Engineer: The target is a DUF1934 domain-containing protein from Halobacteroidaceae, with this sequence: MTKEVSIKITGKQKNGTEETEINNHTKGKFYNKQGTYYLRYQEEAKGLKGVNTTLKIEDNQVTLIRQGKVRTIQEFMPQTKTKFDYKTPYGRLELEIEVEILNVNIGSRAGEINLKYQLYDKQGLIGTNWLNIVYKEE

The starting nanobody, numbered sequentially along its chain, is: QVQLVESGGGLVQSGDSLRLSCTASGRVSLFASIGWYRQAPGKRRELVADILFDGTTNYADSVKGRFTISRDNTKDTVYLQMNSLKPEDTAVYYCNAEGLIIRVQYWGKGTQVTVSS

Analyst: Every structure and every effect on binding here is computed, not measured.

Engineer: What do Arg27Asn in the binder's CDR1 and Ile102Asp in CDR3 do?

Analyst: The pair ranks lower than the starting design, which remains the parent. Both mutations substitute small polar side chains, but neither design has a reliable pose, so no contact explains the difference.

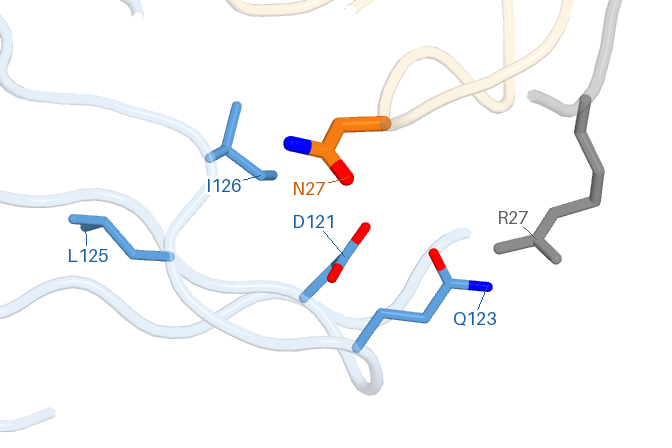
Arg27Asn near target Asp121, Gln123 and Ile126, with the old binder overlaid on the new pose, the old side chain gray, the new one orange and target residues blue. These views use one predicted model apiece and draw its polar contacts as dashes; only those that persist from model to model count as bonds in the text.

Engineer: How about Ile101Ser with Ile102Leu, both in CDR3?

Analyst: They are expected to hurt, and neither is kept. One removes a hydrophobic side chain and the other only moves a branch. With the placement still uncertain, their effects can't be separated.

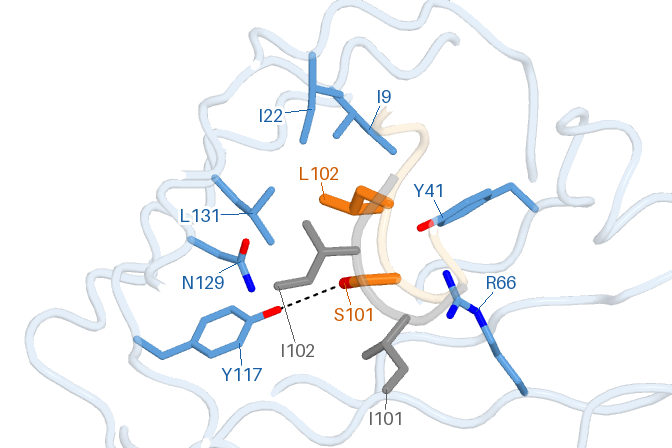
Ile101Ser and Ile102Leu near target Ile22, Arg66, Tyr117 and Asn129.

Engineer: And Leu30Tyr in CDR1 with Ile102Lys?

Analyst: This trial ranks worse, so the parent stays. An aromatic ring and a positive charge replace two aliphatic side chains, again without a dependable pose to interpret.

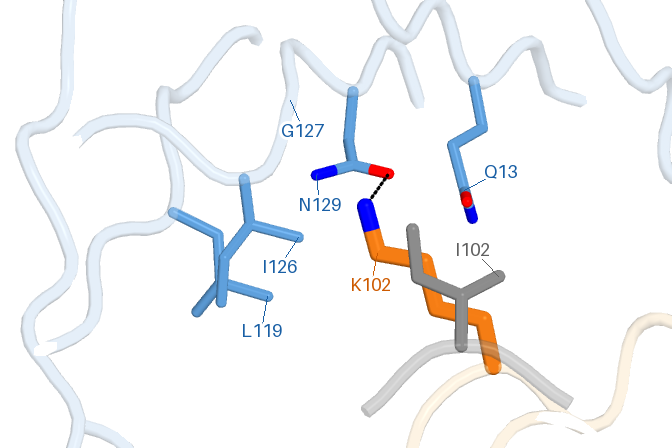
Ile102Lys near target Gln13, Leu119 and Asn129, with the old binder overlaid on the new pose.

Engineer: What happens with Ser29Leu in CDR1?

Analyst: Predicted affinity rises sharply, and this becomes the parent. The binder now has a well-defined pose, in which Leu29 rests against target Tyr90 and Leu93 and its backbone hydrogen-bonds to target Tyr86. Leucine probably covers that hydrophobic patch as a small, polar serine cannot. As the only mutation, it gets the credit.

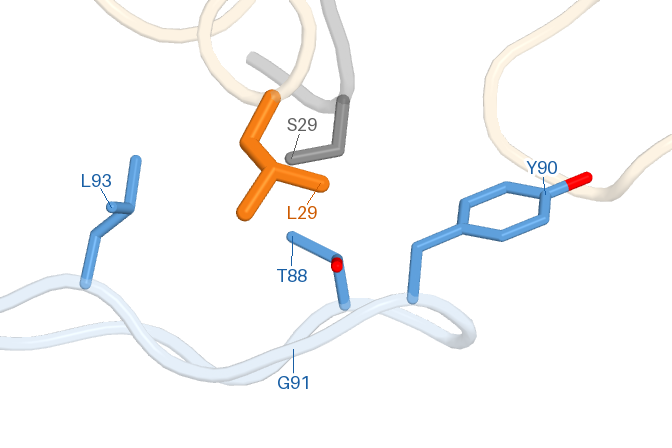
Ser29Leu near target Thr88, Tyr90 and Leu93.

Engineer: What about Ser33Trp in CDR1 and Ile101Trp?

Analyst: That design is predicted to bind more weakly and is dropped. Trp33 leans on target Lys46, which serine only grazed. Ile101 lay against target Phe84, Tyr86 and Leu95. Trp101 keeps Tyr86 and the backbone hydrogen bond to target Arg66, reaches target Leu64, Gln74 and Phe76, and hydrogen-bonds to target Tyr117.

Elsewhere some contacts form, but binder Leu29 loses its backbone bond, and binder Asn73 and Ile102 leave target Tyr90 and Leu119, respectively. The bulky rings may gain local contact at the expense of the surrounding fit.

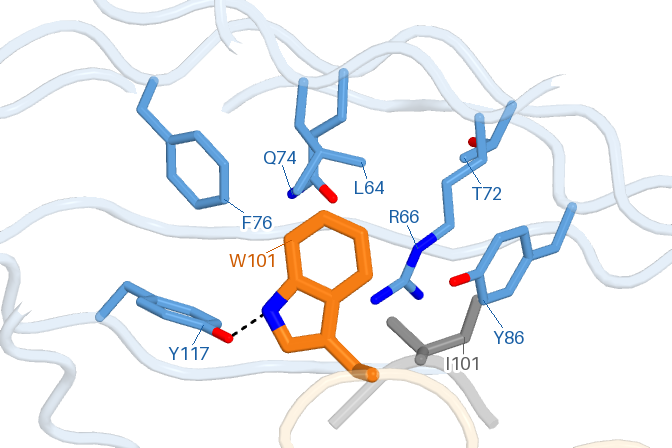
Ile101Trp near target Arg66, Phe76, Tyr86 and Tyr117.

Engineer: How does Phe53Ile in CDR2 fare with Ile102Leu?

Analyst: It ranks much higher, and both mutations are carried forward. Ile53 keeps phenylalanine's contacts with target Val70 and Thr88 but gives up Pro89. Leu102 stays on target Asn129 and trades Leu119 for Leu131. Binder Gln1, Arg27 and Asp54 pick up target Gly16, Gln123 and Lys69, respectively, while a few contacts go, including Leu29's backbone bond.

Both positions stay hydrophobic, so better shape matching is a plausible reason. Ile102Leu also appeared in the lower-ranked pair with Ile101Ser, and neither trial isolates it.

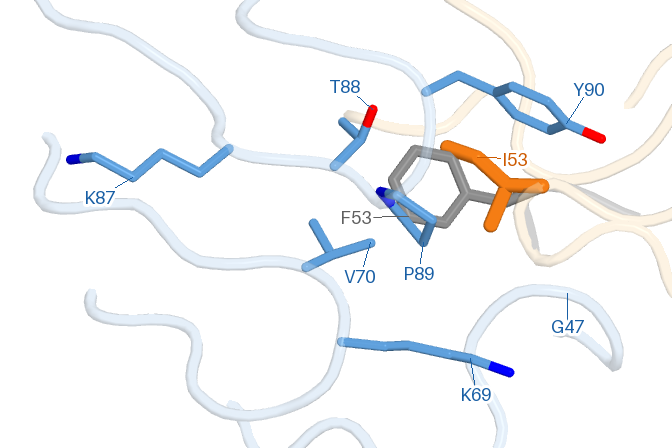
Phe53Ile near target Val70, Thr88 and Pro89.

Engineer: What comes of Ile101Phe and Leu102Pro?

Analyst: Predicted affinity falls steeply, and the parent stands. There, Ile101 bonds through its backbone to target Arg66 and nestles against Tyr86, Leu95 and Leu119, while Leu102 meets target Asn129 and Leu131. The mutant has no trustworthy pose. Phenylalanine may crowd the site, or proline, which lacks a backbone NH and restricts the chain, may distort the loop.

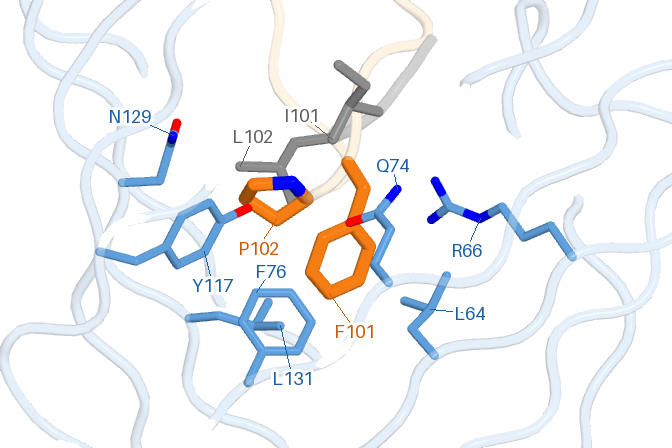
Ile101Phe and Leu102Pro near target Arg66, Phe76, Asn129 and Leu131.

Engineer: And Leu102Tyr with Val104Leu, also in CDR3?

Analyst: Together they rank far worse, so both are discarded. Tyr102 keeps target Asn129 and swaps Leu131 for Gln13, Tyr117 and Leu119. Val104 touched target Gln13, Thr20 and Ile22, whereas Leu104 retains only Gln13. Compact side chains may sit better against these target strands, although either mutation could be responsible.

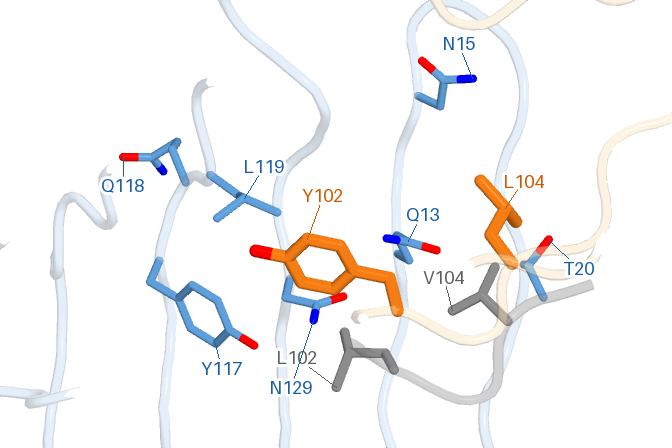
Leu102Tyr and Val104Leu near target Gln13, Thr20, Tyr117 and Asn129.

Engineer: What do Arg27Ser and, in CDR2, Leu52Trp do?

Analyst: They are expected to hurt badly, and the parent is unchanged. Arg27 forms a salt bridge with target Asp121, lies along Gln123 and hydrogen-bonds to the backbone of Gly124 and Leu125. Serine, short and uncharged, loses all of that and only brushes target Leu93.

Trp52 adds target Ala45 and Leu48 to leucine's contacts with Lys46 and Gly47, but the salt bridge between binder Asp50 and target Lys46 disappears. The extra packing probably cannot repay the lost polar interactions.

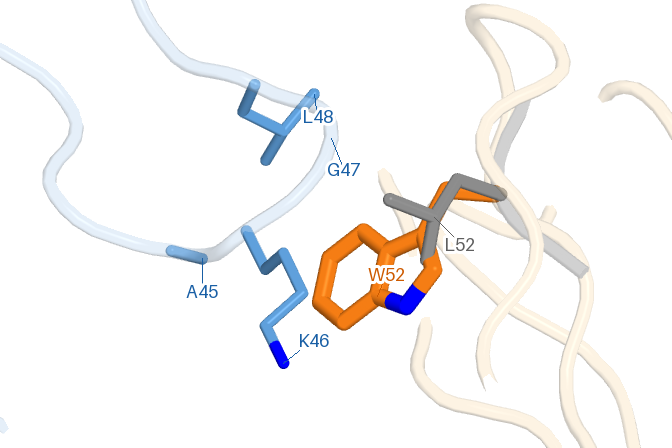
Leu52Trp near target Ala45, Lys46, Gly47 and Leu48.

Engineer: How about Glu98Phe and Arg103Asn in CDR3?

Analyst: The pair ranks far lower and is not kept. Glu98 scarcely reached target Ala45, while Phe98 contacts target Ile22, Ala45 and Gly47. Asn103 preserves arginine's hydrogen bond to target Asn24 and adds Ile22. However, the pose shifts: the binder's first two residues form backbone bonds with target Leu125 and Ile126, and binder Arg27 loses its salt bridge. That rearrangement may outweigh the local gains.

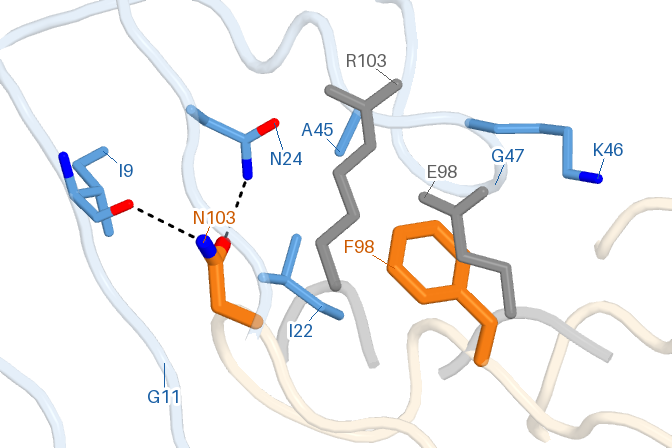
Glu98Phe and Arg103Asn near target Ile22, Asn24, Ala45 and Gly47.

Engineer: And Glu98Phe with Arg103Ile?

Analyst: This design is predicted to bind much more weakly than the parent, which stays. Phe98 now lies on target Lys46, and Ile103 meets target Gly11 instead of Asn24. Again the binder shifts and Arg27's salt bridge breaks. The shared phenylalanine is a suspect, but both trials also replace Arg103.

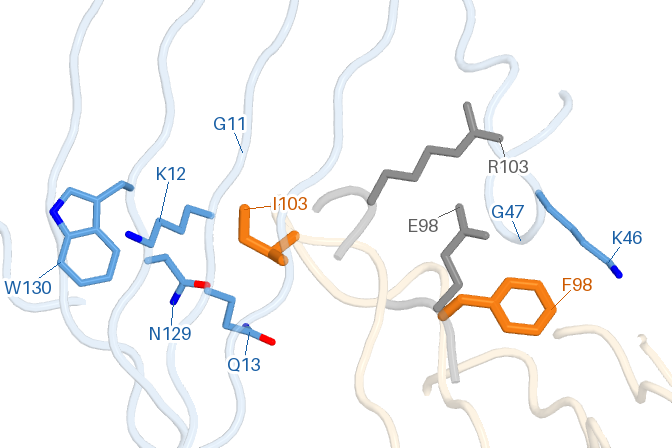
Glu98Phe and Arg103Ile near target Gly11, Lys46 and Gly47, with the old binder overlaid on the new pose.

Engineer: What about Ala32Ser in CDR1 with Arg103Pro?

Analyst: That ranks better and becomes the parent. Ser32 touches target Gly47 and Leu48, as alanine did. Pro103 gives up target Asn24 and settles against Ile22 and Ala45. Binder Glu98 now packs against target Ala45 and hydrogen-bonds to the backbone of Lys46 and Gly47, though binder Leu29, Leu52 and Leu102 each shed a contact.

Proline may hold CDR3 in a shape that lets glutamate reach those backbone groups, but serine's share is unknown. Arg103 is evidently replaceable, which adds to the suspicion about Phe98.

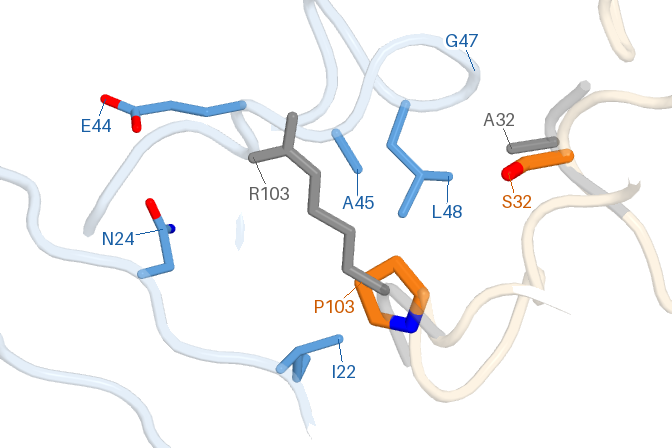
Ala32Ser and Arg103Pro near target Ile22, Ala45, Gly47 and Leu48.

Engineer: What does Thr56Ile in CDR2 do?

Analyst: It ranks about the same, so the parent is retained. Neither side chain makes lasting contact with the target, leaving the added hydrophobicity apparently nothing to cover.

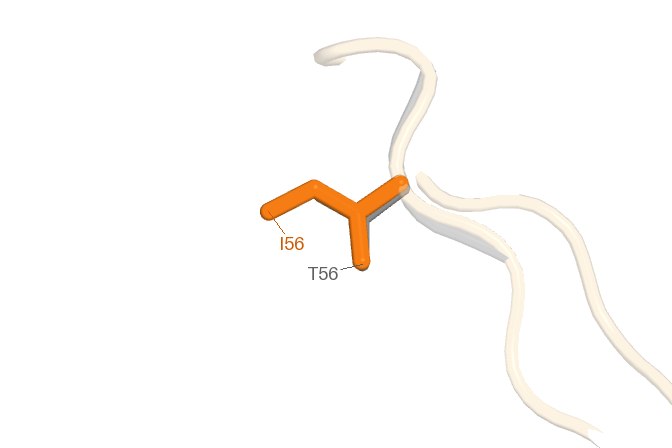
Thr56Ile, with no target residue near enough to draw.

Engineer: And Val28Ile in CDR1?

Analyst: Predicted affinity is essentially unchanged, and valine stays. Although its neighbors in the loop engage the target, position 28 has no persistent contact with either side chain.

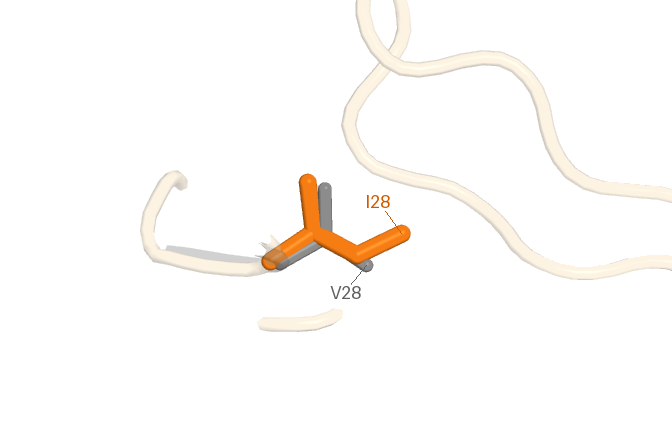
Val28Ile, with no target residue in drawing range.

Engineer: How do Leu30Asp and Leu102Gly fare?

Analyst: They rank far worse and are dropped. Leu30 packed against target Leu93 and Ile126, while aspartate only skims target Thr88, Tyr90 and Leu93. Leu102 covered target Gly11, Ile22 and Asn129, where glycine holds no stable contact. Putting a charge beside hydrophobic residues and removing a packing side chain could both be costly.

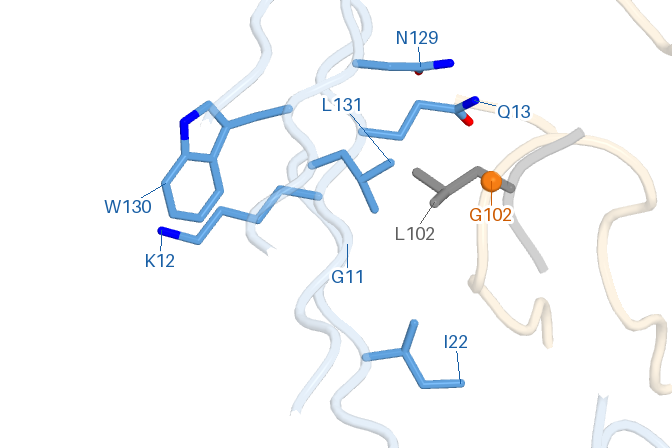
Leu102Gly near target Gly11, Ile22 and Asn129.

Engineer: Which design is best overall?

Analyst: The one carrying Ser29Leu, Ala32Ser, Phe53Ile, Ile102Leu and Arg103Pro. It ranks far higher than the start and has a confidently predicted interface: QVQLVESGGGLVQSGDSLRLSCTASGRVLLFSSIGWYRQAPGKRRELVADILIDGTTNYADSVKGRFTISRDNTKDTVYLQMNSLKPEDTAVYYCNAEGLILPVQYWGKGTQVTVSS

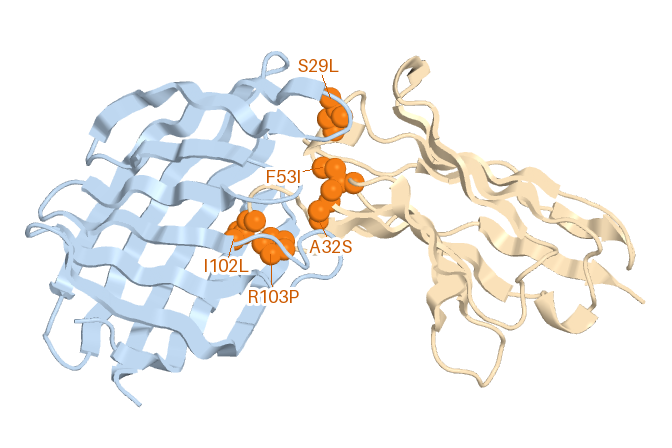
The whole final complex, with the target pale blue, the binder pale orange and side chains that differ from the start as orange spheres.

Engineer: What does this target want from a binder?

Analyst: The predictions favor moderately sized hydrophobic side chains supported by polar anchors. The clearest evidence is for binder Leu29, on target Tyr90. The other preferences come from paired mutations and modelled contacts.

Binder Leu30 covers target Leu93 and Ile126, and binder Ile53 sits on target Val70 and Thr88. In CDR3, Leu100 and Ile101 pack around target Tyr86 and bond through their backbones to target Arg66, while Leu102, Pro103 and Val104 cluster around target Ile22.

Among the polar anchors, binder Arg27 supplies a long, positive side chain for target Asp121. Binder Asp50 and Asp54 pair with target Lys46 and Lys69, respectively, and binder Glu98 bonds to the backbone of target Lys46 and Gly47.

The predictions argue against combinations that put aromatics at binder positions 52, 98, 101 or 102, shorten Arg27, or strip the hydrophobic side chains from 30 and 102. The substitutions at 28 and 56 offer no expected gain, and extra local contacts are not favored when the surrounding anchors come loose.